Reshaping a nanobody against a Nitrosomonas PilT domain protein

The target was a PilT domain protein from Nitrosomonas, possibly just one domain of the full protein. The site was a helical surface and the loop leading into it.

Target sequence: MNARLFADANVWIYAHLQRANDPRCQRAAEMVKVLPLIISNQVINEYYSVMLKNKASDAFIQVNIKNMLWHCDVFCLYLETLAAAFEIRERYRFSWWDSLIVASALETECEQLYTEDLQHGQIIEDRLRIVNPFLETTQT

Starting nanobody: QVQLQESGGGLVQAGGSLRLSCAASGSDVSGDYMGWYRQAPGKQREFVAISNNTVILYAGSVKGRFTISRDNAKNTVYLQMNSLEPEDTAVYYCNVVTLYDEYWGQGTQVTVSA

In silico complex, binder last:
């Protein structure tokens, strides 16, 4: 179908660390295999940084990024993306990194942003839905 | 520690085929990335192919001609090289990439004559 889906860095981090006792890792691994995801160069930068903090080797990180670049649509941030992020941060009080990701998802005309770090179900600018794909791992 | 031993290189005429093997020892690498890089004289080492249990990636210059495969019971990765061209002449290196470490073989020479 034609839905445009943006994924934040944590989806990829969980998919690739694959901790045995964390069900988010299995959920993320399935998502990245089956969904047509959009990411940005900022998502890649955050991914690299967090994977290094988790002691992943540069080689492991770079092979995974190569796979992401081959299979995802990759958005490169522009100056107007930063300006939009300033407005998102002011209006919604998100962190700077979350404001950048939200602005990027809006600019790429995504309908959904997959993230664990924002309120599930929130609608941004009447057109972008925040979706926490990991809520099922803590369900009612 | 993982140690890698490549084999299967040699001299072949253009249009021919070779199959490279790389046996890993020292630990089980069946869940890790295993793959191949090559280095022609005077050039930088370049990516050829890599796989794990779910991902297979090829360099554009070899896609459709080379096939990577694995035998996890033997801890071994293979590179089937078909339709070889003189530009494929290089030392081919086996590579294993784990979550925490990277390992290289000593290389095997492939020479493709016109």
């Amino acid at each position: 179908m034609n839905a445009r889906l943006f994924a934040d860095a944590n989806v990829w981090i969980y998919a690739h660390l694959q901790r045995a006792n964390d069900p988010r890792c299995q959920r993320a691994a399935e998502m990245v295999k089956v969904l047509p995801l959009i990411i940005s160069n900022q998502v890649i930068n955050e991914y690299y940084s967090v994977m290094l903090k988790n002691k992943a080797s540069d080689a492991f990180i770079q092979v995974n990024i190569k796979n992401m670049l081959w299979h995802c649509d990759v958005f490169c941030l522009y100056l107007e993306t930063l300006a939009a992020a300033f407005e998102i941060r002011e209006r919604y009080r998100f962190s700077w990194w979350d404001s950048l990701i939200v602005a990027s998802a809006l600019e790429t005309e995504c309908e959904q942003l997959y993230t664990e770090d924002l309120q599930h179900g929130q609608i941004i600018e009447d057109r972008l839905r925040i979706v926490n794909p990991f809520l099922e791992t803590t369900q009612t | 520690q993982v140690q890698l031993q490549e084999s299967g290189g040699g001299l072949v005429q253009a249009g021919g085929s070779l199959r490279l093997s790389c046996a890993a020892s020292g630990s089980d690498v069946s869940g890790d990335y295993m793959g191949w890089y090559r280095q022609a004289p005077g050039k930088q080492r370049e990516f050829v192919a890599i796989s794990n249990n779910t991902v297979i990636l090829y360099a554009g210059s070899v896609k459709g001609r080379f096939t990577i495969s694995r035998d996890n019971a033997k801890n071994t990765v293979y590179l089937q090289m078909n339709s070889l061209e003189p530009e494929d002449t290089a030392v081919y290196y086996c590579n294993v990439v784990t979550l925490y470490d990277e390992y290289w073989g000593q290389g095997t020479q492939v020479t493709v004559s016109a």

All structures and binding effects here were computed, and none was measured. Numbering runs sequentially along each chain rather than following an antibody scheme.

In the starting model, the binder's CDR3 lay along the target loop from Lys55 to Ser57 and reached Ala59 and Phe60. CDR1 met target Phe60, Val63 and Asn64, while CDR2 covered the helix from Val63 to Trp70. Each candidate was made from the running best and compared with it.

With Leu57→Ser and Leu99→Glu introduced, the predicted affinity for the target fell sharply. Binder Leu57 in CDR2 had rested against target Lys66, Asn67 and Trp70. Leu99 in CDR3 had touched target Ala56 and Phe60 while its backbone hydrogen-bonded to that of Ser57. The candidate had no reliable pose, plausibly because polar groups replaced hydrophobic ones at both ends of the interface.

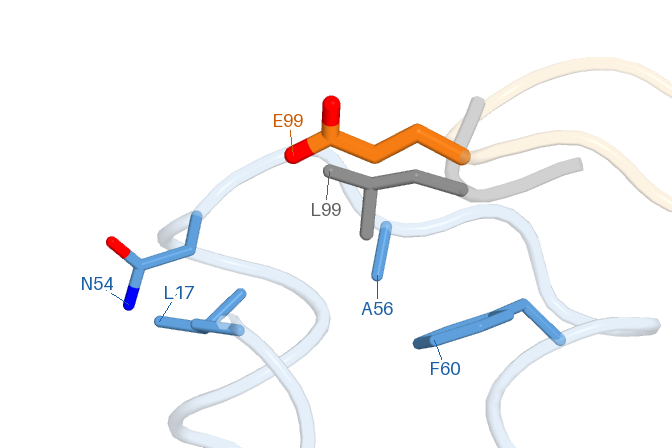
Leu99→Glu overlaid on the earlier pose near target Ala56 and Phe60, with the old side chain gray, the new one orange and target residues blue. The close-ups each come from a single predicted structure, whose polar contacts are dashed; the text goes by what most predictions agree on, which may be fewer bonds.

The next candidate tried Val55→Leu, Val97→Ser and Tyr100→Thr, and modelled binding dropped steeply. Binder Val55 had contacted target Asn67, Val97 had covered Ala59 and Phe60, and Tyr100 had lain against Lys55. No dependable placement emerged. Serine and threonine offer less nonpolar surface than the residues they replaced, which may have weakened the hold of CDR3.

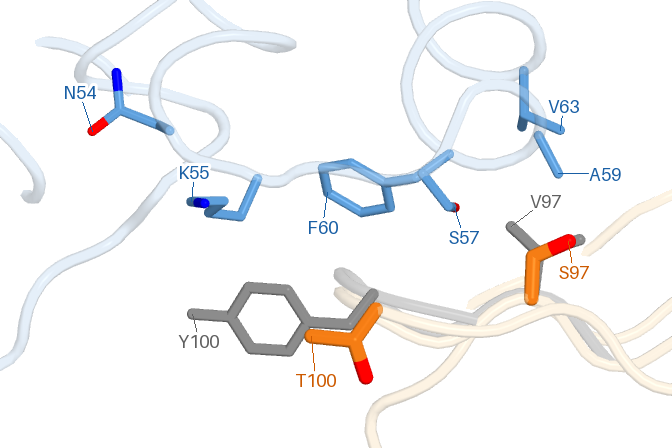
Val97→Ser and Tyr100→Thr overlaid on the earlier pose near target Lys55, Ala59 and Phe60.

Following Val55→Lys, Leu57→Val and Tyr58→Met, the complex showed severely impaired predicted binding. The model could not settle on a pose. Valine might have been too short to reach target Trp70 as binder Leu57 had, and the lysine put a positive charge in the neighborhood of target Lys66. Binder Tyr58 had no consistent contact to lose.

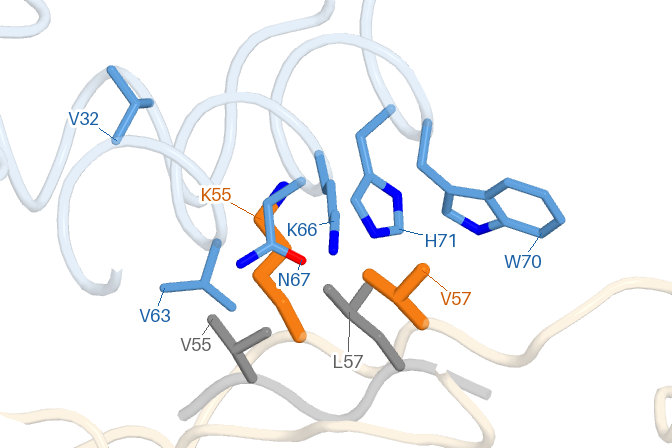
Leu57→Val and Val55→Lys with target Lys66, Asn67 and Trp70.

With Leu99→Asp and Asp101→Thr in place, computed affinity fell a long way. Binder Asp101 had only grazed target Ser57, so suspicion rested more on position 99, where a short carboxylate would be a poor partner for target Ala56 and Phe60. That remained an inference, since the pose was unreliable.

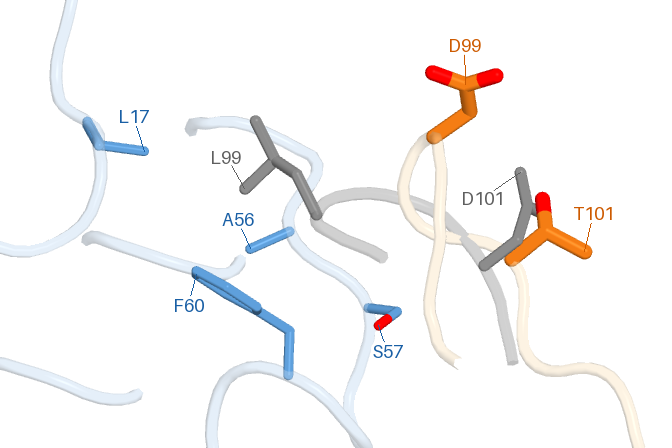
Leu99→Asp and Asp101→Thr overlaid on the earlier pose near target Ala56, Ser57 and Phe60.

Tyr58→Phe and Glu102→Ile came next, and binding dropped heavily in the model. Binder Glu102 had sat against target Ala59, while Tyr58 had no stable partner. The candidate could not be placed with confidence, and those sparse contacts did not explain so large a loss.

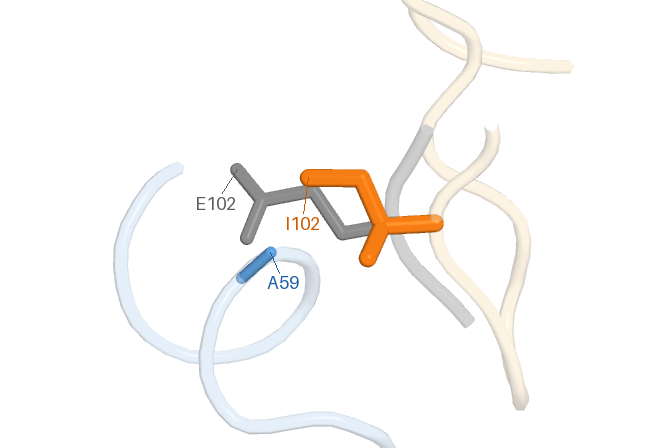
Glu102→Ile beside target Ala59.

After Tyr33→Arg and Leu57→Trp, the complex was predicted to bind far less well. Binder Tyr33 in CDR1 had done two jobs, packing against target Phe60 and Val63 and hydrogen-bonding to Asn64. Arginine would bring a charge onto that nonpolar patch, and tryptophan might have crowded the space Leu57 occupied. There was no trustworthy pose to check either idea against.

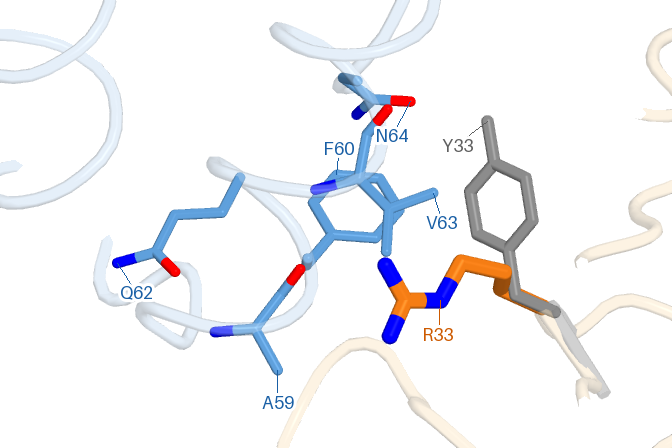
Tyr33→Arg overlaid on the earlier pose near target Phe60, Val63 and Asn64.

With Tyr33→Trp, Leu57→Ala and Val97→Ile introduced, expected affinity fell markedly. Again the binder's position was uncertain. Tryptophan lacks the hydroxyl that tyrosine could offer target Asn64, and alanine would give up most of the reach toward Lys66, Asn67 and Trp70. The small addition at binder position 97 could not be judged separately. The starting design was still the running best.

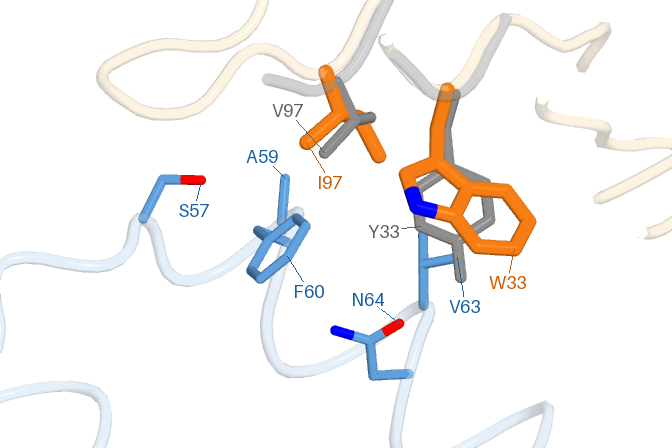
Tyr33→Trp and Val97→Ile overlaid on the earlier pose near target Ala59, Phe60, Val63 and Asn64.

Another candidate tried Val97→Ile and Leu99→Tyr, and modelled binding rose. Binder Ile97 kept target Ala59 and Phe60 and now reached Val63. Tyr99 retained the contacts with target Ala56 and Phe60 and the backbone pairing with Ser57. It also extended to Leu17 and Gln18, hydrogen-bonded to the backbone of Asn54, and gained further backbone hydrogen bonding with Ser57.

Both substitutions seemed to fill available space while preserving the old contacts, with tyrosine supplying a ring for packing and a polar tip. Neither could be credited alone, and both were carried into the new running best.

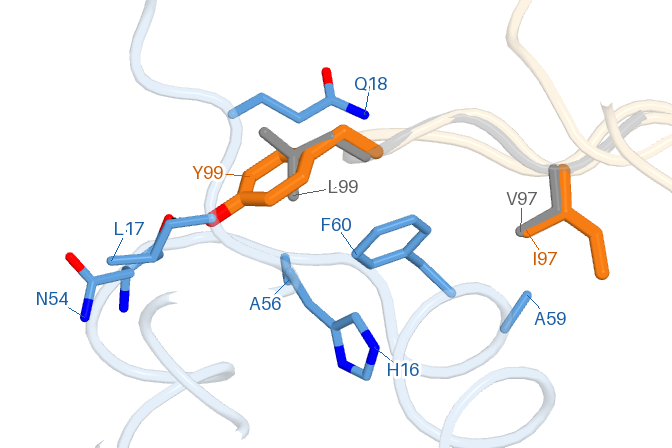
Leu99→Tyr and Val97→Ile with target Leu17, Gln18, Asn54, Ala56, Ala59 and Phe60.

Following Thr98→Asn and Tyr99→Leu, predicted binding was greatly impaired. Binder Thr98 had made a backbone hydrogen bond to target Ser57, whereas Asn98 merely brushed Ser57 and Phe60. Leu99 returned to its original contacts, giving up target Leu17, Gln18 and Asn54. Thinner packing and fewer hydrogen bonds along the loop probably combined here.

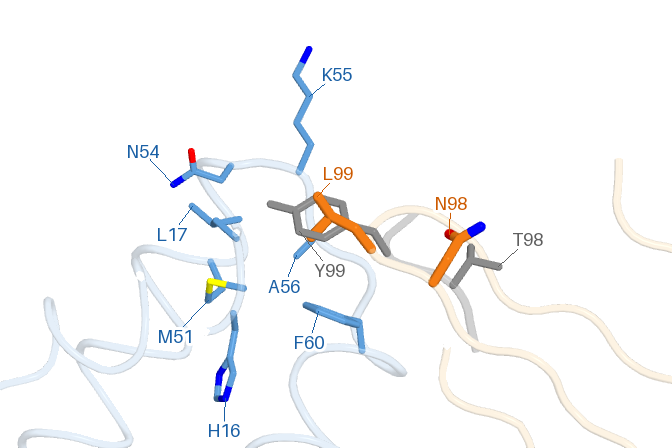
Tyr99→Leu and Thr98→Asn with target Leu17, Asn54, Ala56 and Phe60.

With Val55→Tyr and Ile97→Tyr introduced, computed affinity fell steeply. Binder Tyr55 kept target Asn67 and added His71, but Tyr97 lost Phe60 and the whole pose shifted. Binder Phe47 came off target Lys66, Leu57 came off Asn67, and Thr98 lost its bond to Ser57. The extra bulk apparently pushed the nanobody out of register, costing more than the new contact returned.

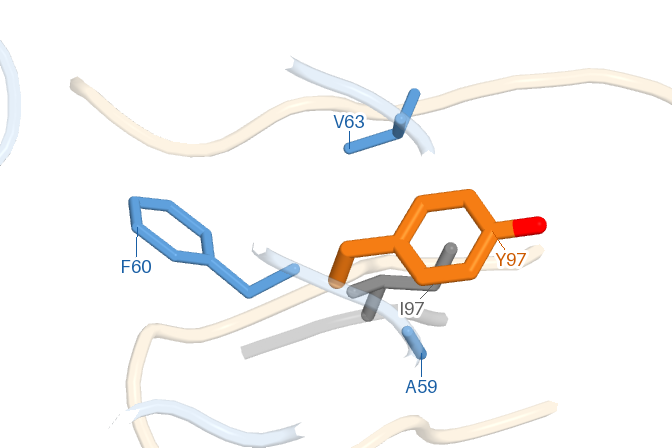
Ile97→Tyr with target Ala59, Phe60 and Val63.

Ile50→Val, Val55→Tyr and Ile97→Met were tried together, and the model showed a large drop in binding. Binder Ile50 and Ile97 had both pressed on target Val63. Shortening one and making the other flexible might have loosened that packing, and Tyr55 again added bulk near target Asn67. No convincing pose was found.

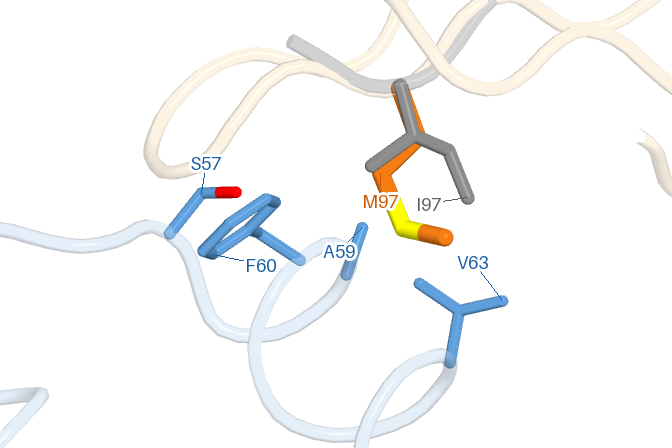
Ile97→Met overlaid on the earlier pose near target Ala59, Phe60 and Val63.

Following Val55→Lys, Tyr99→Arg and Tyr100→Arg, the complex showed much poorer predicted binding. Its geometry was uncertain. The candidate removed the CDR3 rings that had met target Leu17, Phe60 and Lys55, and added positive charge facing a site that already carried Lys55 and Lys66. Lost packing and repulsion were both plausible causes.

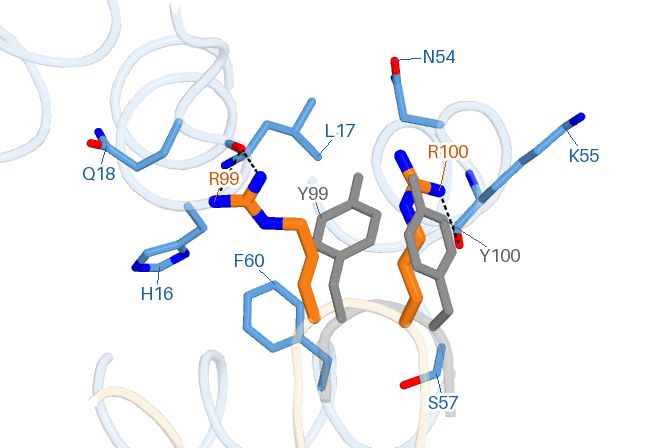
Tyr99→Arg and Tyr100→Arg with target Leu17, Gln18, Lys55 and Phe60.

With Ile50→Phe and Tyr99→Arg introduced, expected affinity fell drastically. The binder again lacked a reliable placement. Phenylalanine may have been too large for the spot Ile50 filled against target Val63. Arginine, though long, would be a poor stand-in for a tyrosine ring against target Leu17 and Phe60.

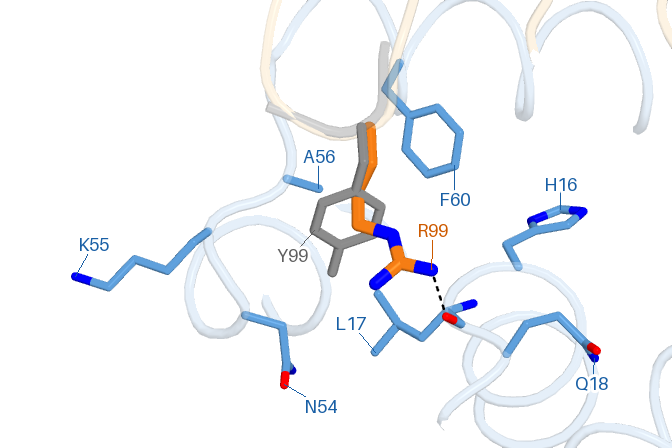
Tyr99→Arg with target Leu17, Gln18, Asn54 and Phe60.

A further candidate tried Met34→Arg, Asn53→Ser and Thr54→Asp, and binding rose in the model. None of the original residues had held a consistent target contact, and neither Arg34 nor Ser53 made one. Binder Asp54, however, now lay against target Lys33, where opposite charges could plausibly help. Elsewhere, binder Tyr99 picked up target Met51, suggesting a subtle resettling. The individual contributions were not separated, and all three substitutions joined the running best.

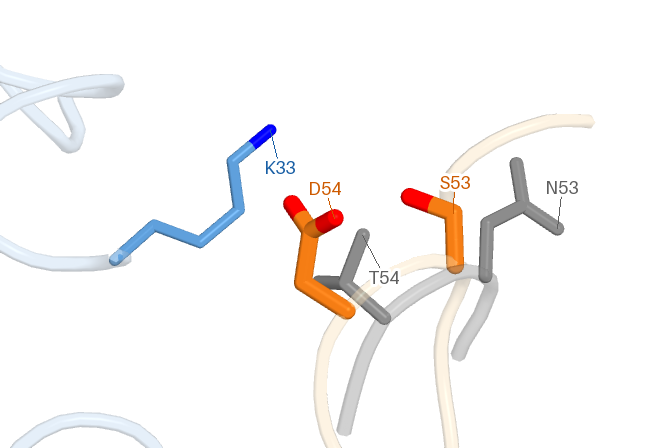
Thr54→Asp and Asn53→Ser with target Lys33.

After Tyr33→Val and Tyr58→Phe, modelled binding was badly impaired. Binder Val33 kept target Val63 but lost Phe60 and the hydrogen bond to Asn64, while position 58 lost a faint touch on Trp70. Binder Thr98 also let go of target Ser57, and Tyr100 of Lys55. Tyr33 may therefore have helped seat CDR3, although Tyr58→Phe had now appeared in two much weaker candidates and could not be cleared.

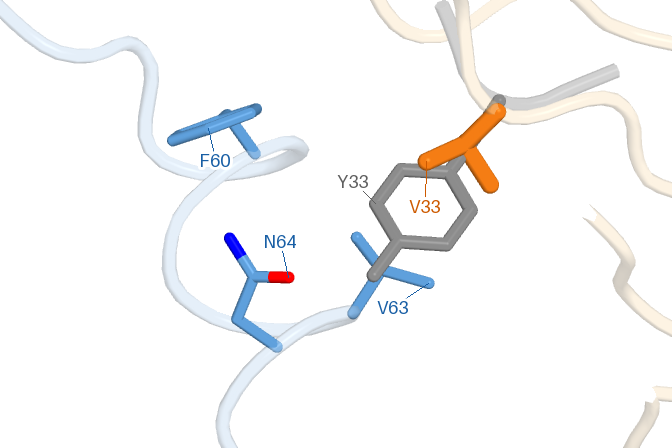
Tyr33→Val with target Phe60, Val63 and Asn64.

With Tyr33→Trp and Leu57→Asp introduced, predicted affinity fell sharply. Binder Trp33 still met target Phe60 but missed Val63 and Asn64, so a larger ring did not reproduce tyrosine's fit. Asp57 only skimmed target Asn67, leaving Lys66 and Trp70, and binder Val55 lost Asn67 too. Despite the nearby lysine, this spot seemed to call for nonpolar packing more than an opposite charge.

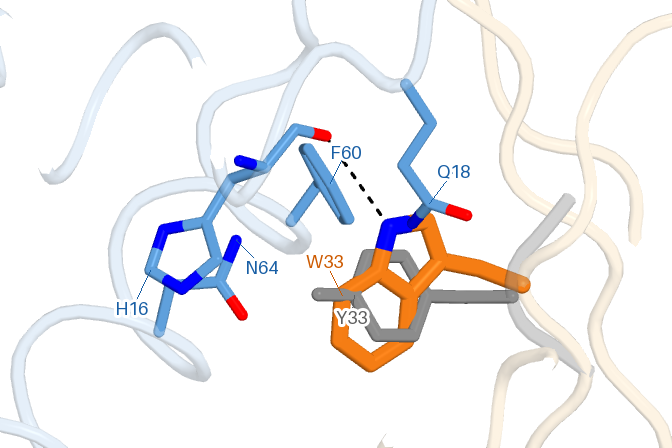
Tyr33→Trp near target Phe60 and Asn64, with the old binder overlaid on the new pose.

Tyr33→Asp and Tyr99→Asn were tried next, and computed binding dropped a great deal. These binder tyrosines had shared target Phe60 and hydrogen-bonded to Asn64 and Asn54, respectively. Short polar replacements probably could neither cover the hydrophobic surface nor reach those partners, and no credible pose remained.

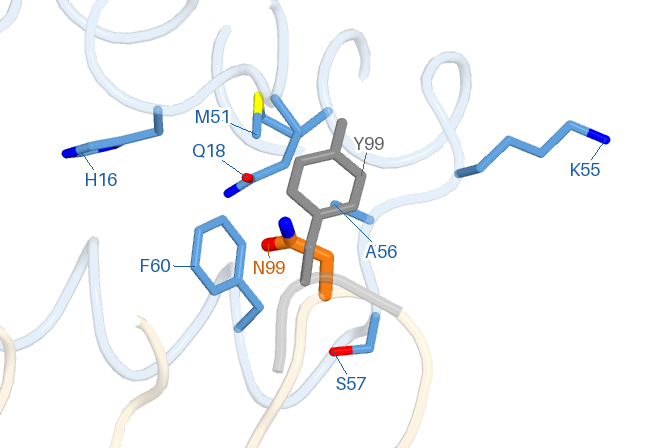
Tyr99→Asn overlaid on the earlier pose near target Gln18, Met51, Ala56 and Phe60.

Following Asp54→Leu and Thr98→Ser, the complex showed far weaker predicted binding. Leucine removed the binder's negative charge beside target Lys33. Serine lacks threonine's branching, which may have helped shape the backbone for its bond to target Ser57. With the pose uncertain, the loss could not be assigned to either substitution.

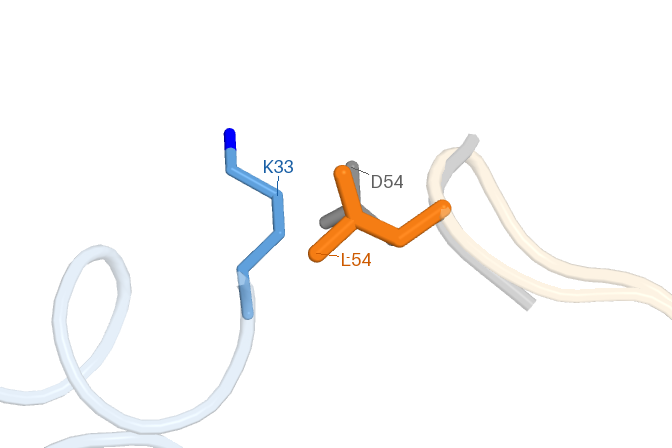
Asp54→Leu overlaid on the earlier pose near target Lys33.

The overall best design carried Met34→Arg, Asn53→Ser, Thr54→Asp, Val97→Ile and Leu99→Tyr. It was predicted to bind far better than the start, with moderate confidence in the modelled interface.

Final nanobody: QVQLQESGGGLVQAGGSLRLSCAASGSDVSGDYRGWYRQAPGKQREFVAISNSDVILYAGSVKGRFTISRDNAKNTVYLQMNSLEPEDTAVYYCNVITYYDEYWGQGTQVTVSA

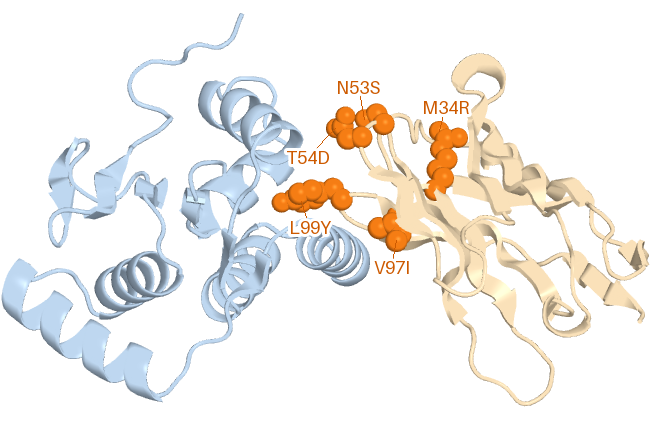
The final complex, with the target pale blue, the binder pale orange and side chains that differ from the start as orange spheres.

Because substitutions always came in groups, the preferences at individual positions are inferences. The predictions favored a binder that enclosed the target's Ala59, Phe60 and Val63 patch with closely fitting side chains: tyrosine at 33, also bonding to target Asn64, and isoleucines at 50 and 97. They favored tyrosine at binder position 99, stretching from target Phe60 to Leu17, Gln18 and Met51 and bonding to the backbone of Asn54, with Thr98 and the CDR3 backbone holding target Ser57.

Around that core, the preferred binder had leucine at 57 against target Lys66, Asn67 and Trp70, a compact valine at 55, and aspartate at 54 facing target Lys33. It kept Tyr100 against target Lys55 and Glu102 against Ala59. The predictions disfavored candidates that put charged or small polar residues at binder positions 33, 57, 97 or 99, added large rings at 50, 55, 57 or 97, or traded a tyrosine's combination of packing and hydrogen bonding for size alone.